# An antibody Fv modelled against a DUF1918 domain-containing protein

The starting design is an antibody Fv that sits across the strands of a DUF1918 domain-containing protein from Actinomycetota. All structures and binding effects described here are computed, not measured, and may be mistaken.

Target sequence: MRATVGDQILVHGDTVGHHDRRGEVLEVRGNEGEPPYLVRFEDGHTGLVVPGPDAIVVPAQRGS

Starting design: VH: QVQLVQSGAEVKKPGASVKLSCKASGYNFLIGLVHWVRQAPGQSLEWLGWILMRTGDTQYSQKFQDRVTITRDTSARTSYMELSSLRSGDTAVYFCARNYPDLVSGGFAYWGKGTLVTVSS VL: DIQMTQSPDSLAVSLGERATINCKSSQSLYSEWEGKNLLAWYQQKPGQPPKVLIYWASKRASGVPDRFSASGSGTDFTLTISSLQAADVAVYYCHQAGSGQQTFGQGTKVEIK

A model of the two together, with the target as the first chain:
């Protein structure tokens, strides 16, 4: 998995009653875009994560 | 090892602004958040906000967002907190604090000694 | 905002006896993202900054004596000092980081009876 600052991490809810979860990448602490990532989650808190295999990187739209 | 060195005490009049500094040493300054927290005499702690040192991103307390600005100067390894439109209720000790590097959600492990700001007419 | 309420406001305990401090949050502090309760406990002595004792509700911070322990989940949390020492006279605060708006309890003053 590779991400850059501003990308979003999307995780599908894997239990009944849980929604898909989304977080903004604030910092990449791994090499070459690799985890761990510092993420600001939808509920506003910030955490350091290594996303699981079901996580999807949604690239931020970048100008040229 | 890790030290957060804060600027000296300030005395201000109501309506003024104050800008406090917090310099880091013995630690990779660019990794992680710097939090600002205040404590009025005899009162509990109030979180003001944080800054991500690498990017300058901030998150502010809703109570203070109209009056607080947190910035950093990466070359000086320093975070600044500015509080505007001061009033007597802003008299407090102002701390900077940081998490453990690998434990961003794990509480504030490192604290400066605090800066007393006194607001009086 | 998540409100944090500590009880009692003050507590007098004989040396060597157990001190128990409770903290209640208005919302769950459990993070599904991290699998942790985002609550910390601090000790503060006069004229000093706070010192972290416990993070993630139950994990003892580095250098903190074994007589400090903590438990709880969701909205109800407890700090215990198993055998109070003179050096433990302080104000204790709980602190939540579960919502992006971080808040502290009002504090519990612990004294020797």
């Amino acid at each position: 998995m590779r991400a850059t600052v501003g990308d979003q991490i999307l995780v599908h809810g894997d239990t009944v009653g849980h929604h898909d979860r989304r977080g903004e990448v604030l910092e990449v602490r791994g090499n070459e875009g690799e985890p761990p990532y510092l993420v600001r989650f939808e509920d506003g808190h910030t955490g350091l994560v290594v996303p699981g295999p079901d996580a999807i990187v949604v690239p931020a739209q970048r100008g040229s | 090892q890790v030290q957060l060195v804060q600027s000296g005490a300030e005395v201000k009049k109501p309506g003024a602004s104050v800008k406090l500094s917090c310099k880091a040493s013995g630690y990779n300054f660019l990794i992680g958040l710097v939090h600002w927290v205040r404590q009025a005499p005899g009162q509990s702690l109030e979180w003001l906000g944080w800054i991500l040192m690498r990017t300058g991103d901030t998150q502010y307390s809703q109570k203070f967002q109209d009056r607080v600005t947190i910035t950093r100067d990466t070359s000086a390894r320093t975070s600044y907190m500015e509080l505007s439109s001061l009033r007597s209720g802003d008299t407090a000790v102002y701390f900077c604090a940081r998490n453990y590097p690998d434990l961003v959600s794990g509480g504030f492990a490192y604290w400066g000694k605090g800066t007393l700001v006194t607001v009086s007419s | 905002d998540i409100q944090m309420t500590q009880s009692p406001d003050s507590l007098a305990v004989s040396l060597g006896e157990r001190a128990t401090i409770n903290c209640k949050s208005s919302q769950s502090l459990y993070s599904e993202w991290e699998g942790k309760n985002l609550l910390a406990w601090y000790q503060q002595k006069p004229g000093q900054p706070p010192k972290v004792l416990i993070y993630w509700a139950s994990k003892r911070a580095s250098g903190v004596p074994d007589r400090f322990s903590a438990s709880g989940s969701g909205t109800d949390f407890t700090l215990t000092i198993s055998s109070l020492q003179a050096a433990d006279v302080a104000v204790y605060y709980c602190h939540q980081a579960g919502s992006g708006q971080q808040t502290f309890g009002q504090g519990t003053k612990v004294e020797i009876k």

Numbering is sequential along each chain and follows no antibody scheme. Binder residues are marked VH or VL, and unmarked residues belong to the target.

In CDR-H2, VH Leu52 lies against Leu26, Glu27 and Leu38, VH Arg54 forms a salt bridge with Glu27, and VH Gln59 hydrogen-bonds to the Gly44 backbone. In CDR-H3, VH Val104 covers Leu38 and Thr46, and the backbone of VH Pro101 hydrogen-bonds to Arg29. In CDR-L1, VL Trp33 rests on Val11, Arg21, Arg22 and Phe41, while VL Glu32 pairs with Arg21 and hydrogen-bonds to His18. His45 makes hydrogen bonds with VL Ser31 and VL Glu34 and also meets VL Leu38.

Each design is made from, and compared with, the best one so far, called the working design.

## Polar contacts of CDR-H2 and the light chain

The first design carries VH D57E and is predicted to bind better than the start. VH Asp57 only grazes Leu26, whereas glutamate forms a salt bridge with Arg40. The charge is the same, so the extra methylene probably supplies the reach needed to meet the arginine. VH Trp50 also gains contact with Thr46. This becomes the working design.

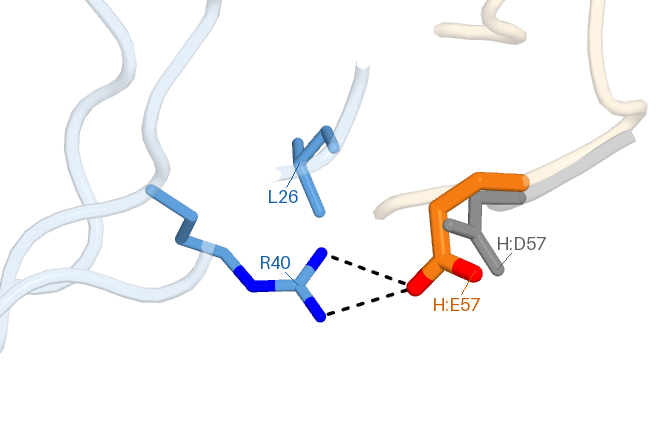
VH D57E with target Leu26 and Arg40, showing the old side chain in gray, the new one in orange and target residues in blue. Only one of the repeated predictions is pictured each time, with dashes for its possible hydrogen bonds; the description keeps to bonds found in a majority of the models.

With VL G98Y, the modelled interaction gets weaker. The CDR-L3 glycine lies at the edge of Asp43 and His45, and the tyrosine makes a backbone hydrogen bond to His45. That added bond does not explain the decline, although a large ring may be hard to accommodate in this loop. The mutation is dropped.

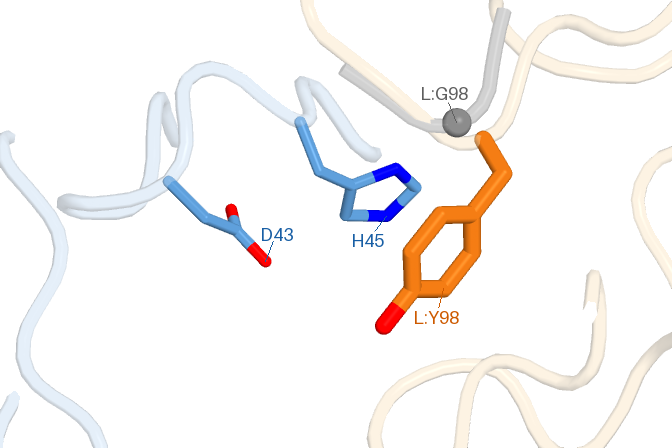
VL G98Y beside target Asp43 and His45.

VH G32L with VL E32F is predicted to be strongly deleterious. The complex can no longer be placed reliably, so any explanation rests on the earlier contacts. Phenylalanine cannot reproduce the salt bridge from VL Glu32 to Arg21, and leucine adds bulk where VH Gly32 skirts Glu27 and Arg29. Either could be responsible, and neither is kept.

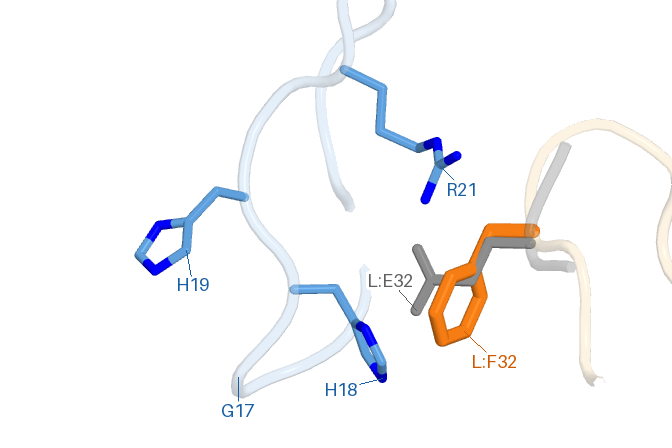
VL E32F with target Gly17, His18, His19 and Arg21.

Predicted binding is greatly reduced by VH R54K/S105Y, and the binding mode becomes uncertain. Lysine retains the charge of VH Arg54 but lacks the flat guanidinium group, which can both lie against Glu27 and pair with it. Tyrosine is also much larger than VH Ser105, which just reaches Thr46. The two effects cannot be separated, and the pair is discarded.

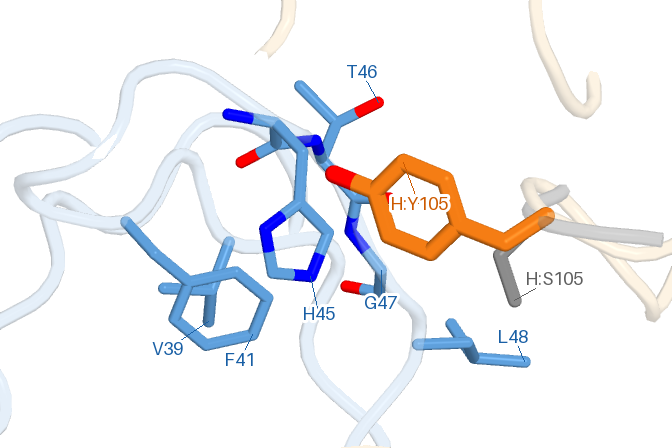
VH S105Y laid onto the earlier design's pose, near target Phe41, His45, Thr46 and Leu48.

The design with VL E34Y is predicted to bind much worse, with no dependable placement on the target. VL Glu34 hydrogen-bonds to His45, and tyrosine replaces its flexible carboxylate side chain with a rigid, neutral ring. Because this is the only mutation, the position itself is evidently sensitive, perhaps through loss of that bond or through crowding. The glutamate stays.

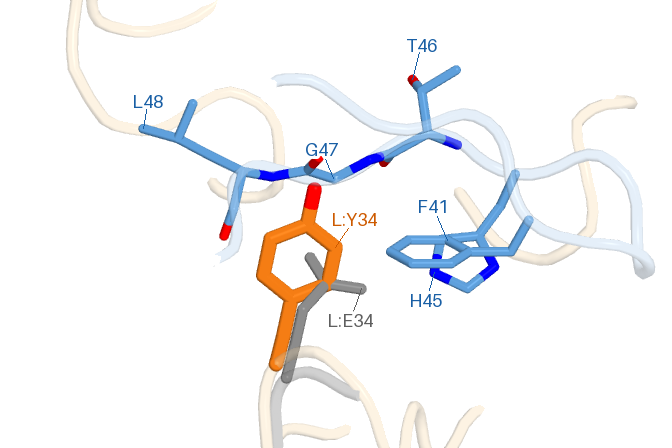
VL E34Y superposed on the earlier design's pose, with target Phe41, His45 and Thr46.

## The surface around Leu26, Leu38 and Thr46

For VH L30A/W50F/L52N/D102S, the modelled interaction gets far weaker and the pose is unresolved. In the working design, VH Trp50 covers Leu26 and Thr46, and VH Leu52 spans Leu26, Glu27 and Leu38. A smaller ring and a polar amide would plausibly cover this largely nonpolar patch less well. VH Leu30, near Glu27, and VH Asp102, near Arg29 and Leu48, make only marginal contact but may also contribute. None of these mutations is retained.

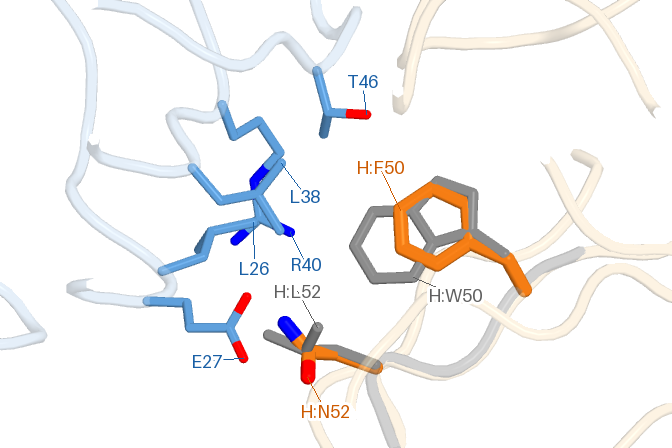
VH L52N/W50F laid onto the earlier design's pose, facing target Leu26, Glu27, Leu38, Arg40 and Thr46.

Combining VH L33S with VL G100I greatly reduces predicted binding and leaves the orientation of the Fv in doubt. VL Gly100 makes a backbone-to-backbone hydrogen bond with Asp43, a close approach that a branched side chain could obstruct. VH Leu33 only brushes Leu38 and Thr46, though it may support the neighbouring loops. Both mutations are set aside.

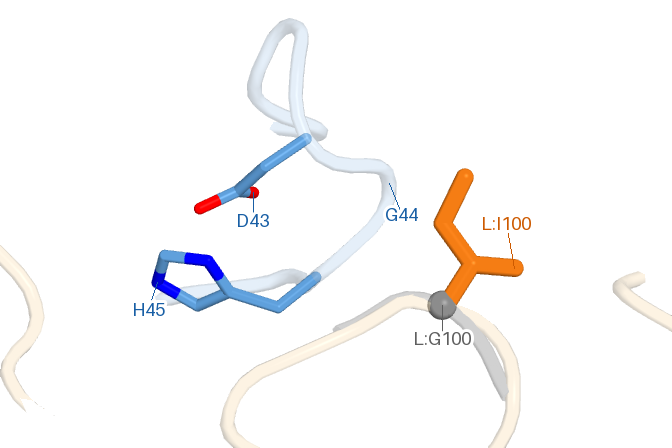
VL G100I placed on the earlier design's pose, beside target Asp43, Gly44 and His45.

VH V104I is predicted to be essentially neutral. Valine in the working design contacts Leu38, Gly47 and Leu48. Isoleucine keeps Leu38 and Gly47 but exchanges Leu48 for Thr46, while VH Trp50 loses its own contact with Thr46. The extra carbon appears to redistribute the packing without improving it, and valine is retained.

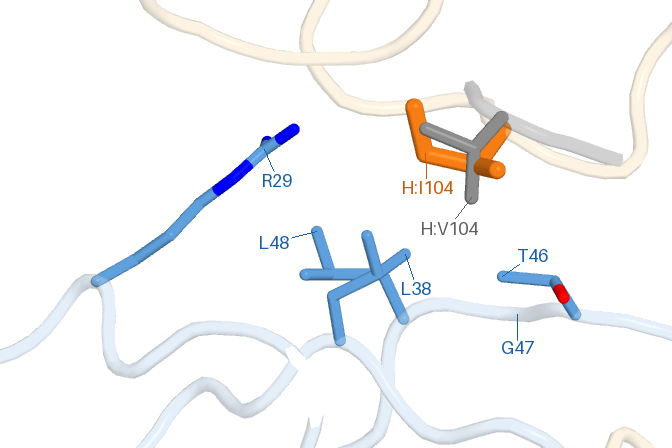
VH V104I among target Arg29, Leu38, Thr46, Gly47 and Leu48.

The VH I31P/V104L design is predicted to bind worse. VH Pro31 makes a backbone hydrogen bond to Arg29, which isoleucine only grazed, and VH Asp102 gains a salt bridge to the same arginine. However, VH Leu104 packs against Leu38 alone, and VH Leu52 loses contact with that residue. The lost packing may outweigh the polar gains, suggesting that the β-branched shape of valine or isoleucine fits better, although the proline could share the blame. The working design is unchanged.

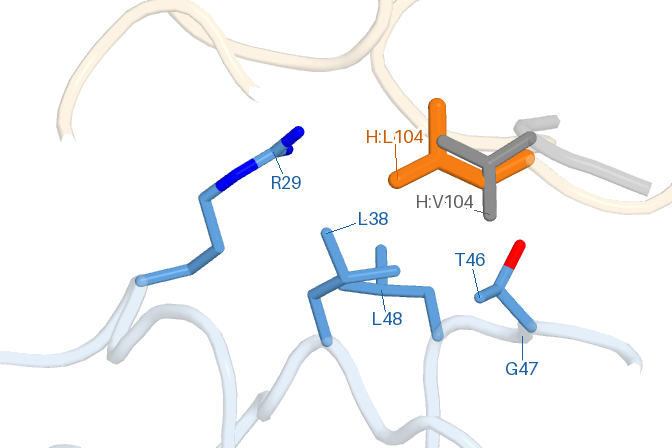
VH V104L with target Arg29, Leu38, Thr46, Gly47 and Leu48.

## Around Glu27, Arg29 and His45

VH I31D/R54H makes the modelled interaction much weaker, and no trustworthy arrangement emerges. Histidine is shorter than arginine and mostly uncharged at neutral pH, so it is a poor substitute in the salt bridge with Glu27. Aspartate at VH position 31 could in principle pair with nearby Arg29, but it also brings negative charge toward Glu27. The pair is not carried forward.

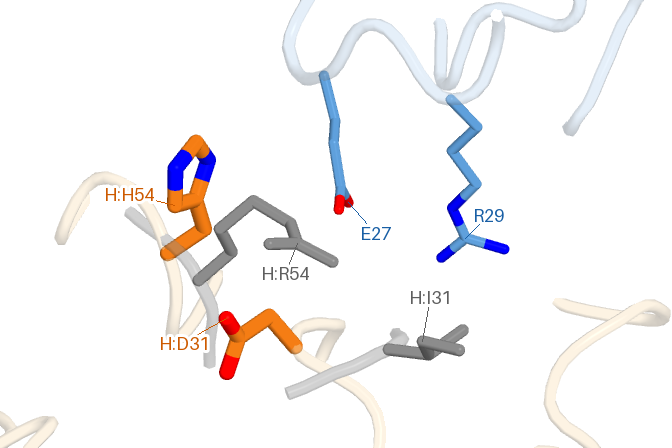
VH I31D/R54H with target Glu27 and Arg29.

VH T55F/E57Q/P101D together with VL L38D is predicted to be highly deleterious, and the pose is again uncertain. Glutamine removes the charge that VH Glu57 offers Arg40, and aspartate replaces the nonpolar contact of VL Leu38 with His45. Phenylalanine adds bulk where VH Thr55 borders Leu26. Replacing VH Pro101 may also alter the backbone that bonds to Arg29. No single cause can be assigned, and the set is dropped.

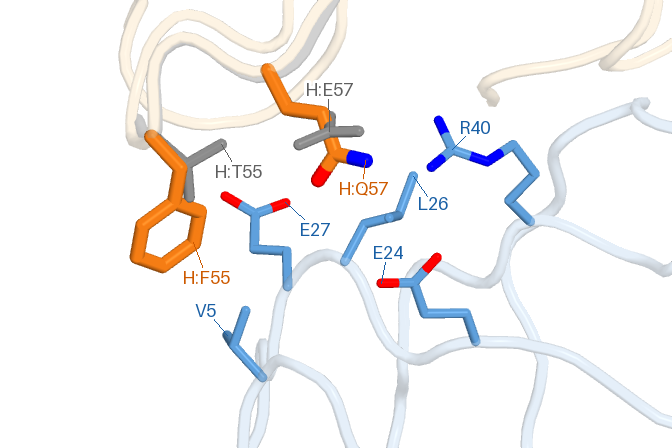
VH T55F/E57Q laid onto the earlier design's pose, near target Glu24, Leu26, Glu27 and Arg40.

With VL L38V/A97L, predicted binding is improved. The local contacts do not account for this: VL Val38 touches His45 less than leucine did, and VL Leu97 is as peripheral to His45 as alanine was. Elsewhere, VH Gln59 gains a hydrogen bond to Arg40 and VL Glu34 comes to lie against Phe41. Shrinking one side chain while enlarging the other may let the loops settle differently. Both mutations enter the working design.

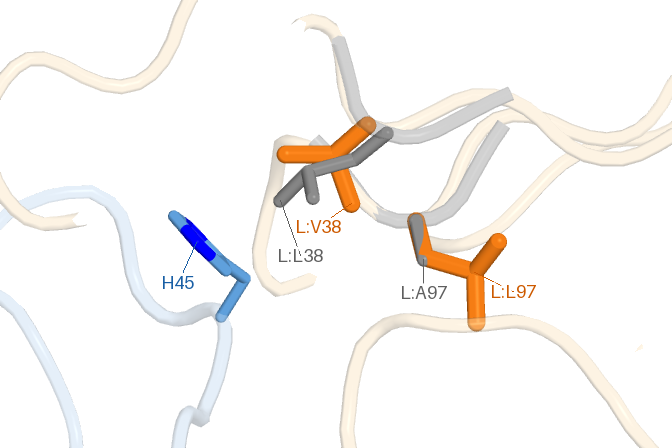
VL L38V/A97L next to target His45.

The design bearing VH L52A/R54N is predicted to bind far worse and cannot be positioned with any certainty. Alanine removes most of the side chain that lies on Leu26 and Glu27, and asparagine cannot form the salt bridge to Glu27. Weakening these neighbouring contacts together probably loosens the hold of CDR-H2 on the strand. Both original residues stay.

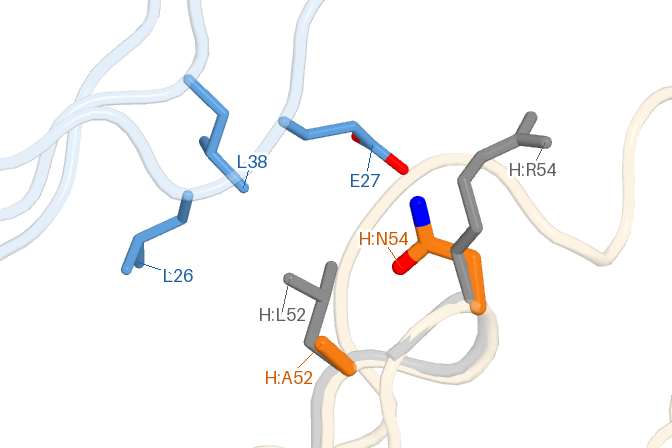
VH R54N/L52A superposed on the earlier design's pose, with target Leu26, Glu27 and Leu38.

## The Phe41 patch and the heavy-chain loops

Predicted binding is sharply reduced by VH D102S with VL W33Y/L97T/S99L, and the model gives no reliable complex. VL Trp33 spreads across Ile9, Val11, Arg21, Arg22 and Phe41, an area that the smaller ring of tyrosine may not fill. The other positions have only light contacts: VH Asp102 with Arg29 and Leu48, VL Leu97 with His45, and VL Ser99 with Asp43 through His45. The tryptophan is therefore a plausible but unproven cause, and the set is discarded.

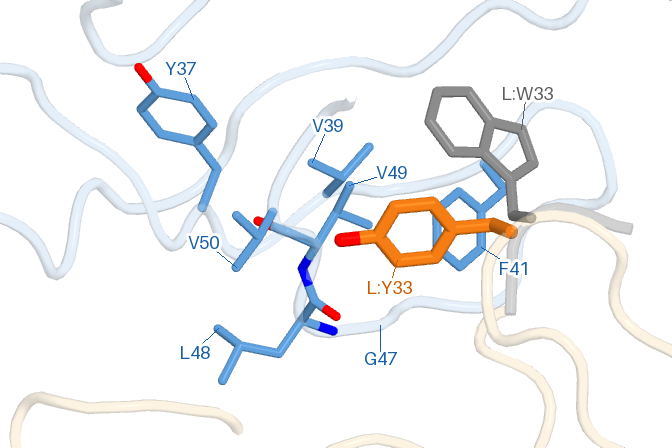
VL W33Y laid onto the earlier design's pose, near target Val39, Phe41, Leu48 and Val49.

VH L52I weakens the modelled interaction. Leucine contacts Leu26 and Glu27, whereas its isomer contacts Leu26 and Leu38. VH Leu33 also gains Leu38, and VH Val104 trades Thr46 for Leu48. Since size and hydrophobicity hardly change, shape is the likely cause, with branching near the backbone costing the contact with Glu27. Leucine is kept.

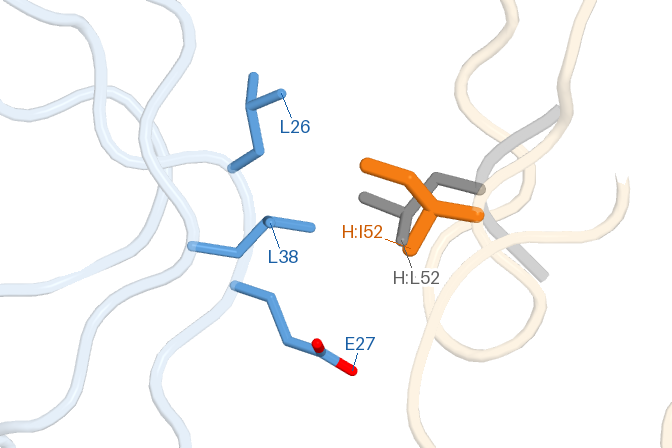
VH L52I against target Leu26, Glu27 and Leu38.

VH I31V/Y100N/P101E with VL G98A is predicted to be beneficial. VH Glu101 forms a salt bridge with Arg29 in place of the proline's backbone hydrogen bond. VH Ile31 had rested on Arg29, while the smaller valine only skims Glu27 and may leave room for the new pairing. VL Ala98 makes a backbone hydrogen bond to His45, as tyrosine did, but with far less bulk. VH position 100 has no persistent target contact before or after. The salt bridge is an attractive explanation, but no mutation is isolated, and all four enter the working design.

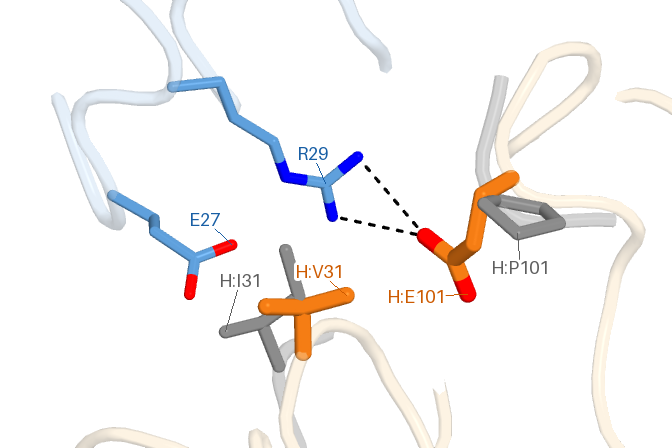
VH P101E/I31V with target Glu27 and Arg29.

With VH W50D/S105Y and VL W33L/G100H, the modelled interaction gets much weaker and the pose is poorly defined. Aspartate puts a charge where VH Trp50 meets Leu26, and leucine offers less surface than VL Trp33, whose contacts now extend to Val49. Larger side chains also replace VH Ser105, beside His45 and Thr46, and VL Gly100, at the backbone bond to Asp43. Lost packing and crowding are both possible, and the set is not adopted.

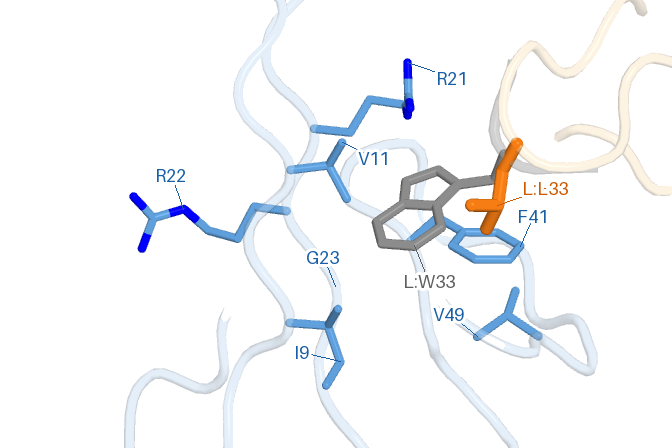
VL W33L placed on the earlier design's pose, among target Ile9, Val11, Arg21, Arg22, Phe41 and Val49.

## The interface as a whole

The best design carries VH I31V/D57E/Y100N/P101E and VL L38V/A97L/G98A. It is predicted to bind far better than the start, although its modelled interface is only moderately confident.

Final design: VH: QVQLVQSGAEVKKPGASVKLSCKASGYNFLVGLVHWVRQAPGQSLEWLGWILMRTGETQYSQKFQDRVTITRDTSARTSYMELSSLRSGDTAVYFCARNNEDLVSGGFAYWGKGTLVTVSS VL: DIQMTQSPDSLAVSLGERATINCKSSQSLYSEWEGKNVLAWYQQKPGQPPKVLIYWASKRASGVPDRFSASGSGTDFTLTISSLQAADVAVYYCHQLASGQQTFGQGTKVEIK

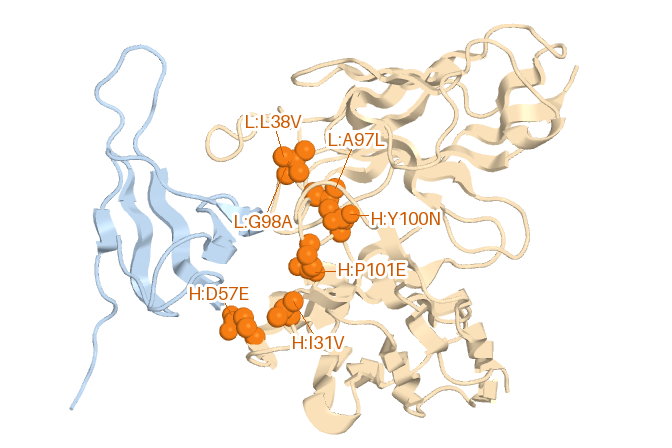
The final complex, with the target in pale blue, the binder in pale orange and side chains that differ from the start as orange spheres.

The predictions favor nonpolar contacts on the target's strands, bordered by complementary charges. VL Trp33 provides a broad aromatic surface for the patch around Val11 and Phe41, and VH Trp50 covers Leu26. Leucine is preferred to isoleucine at VH position 52, over Leu26, Glu27 and Leu38. Valine and isoleucine serve about equally at VH position 104, over Leu38 and its neighbours.

The favored charge pattern places glutamates at VH 57 for Arg40, VH 101 for Arg29 and VL 32 for Arg21, with arginine at VH 54 for Glu27. The clearest single-mutation evidence supports the longer acid at VH 57 and the retention of VL Glu34 beside His45 and Phe41. VH Gln59 adds hydrogen bonds to Arg40 and Gly44, while small residues at VL 98 and VL 100 make backbone bonds to His45 and Asp43.

The predictions argue against tyrosine at VL 34 or VL 98. They also disfavor shrinking either tryptophan, replacing VH Arg54, and enlarging VH Ser105 or VL Gly100, though those changes were tested only in combination with others.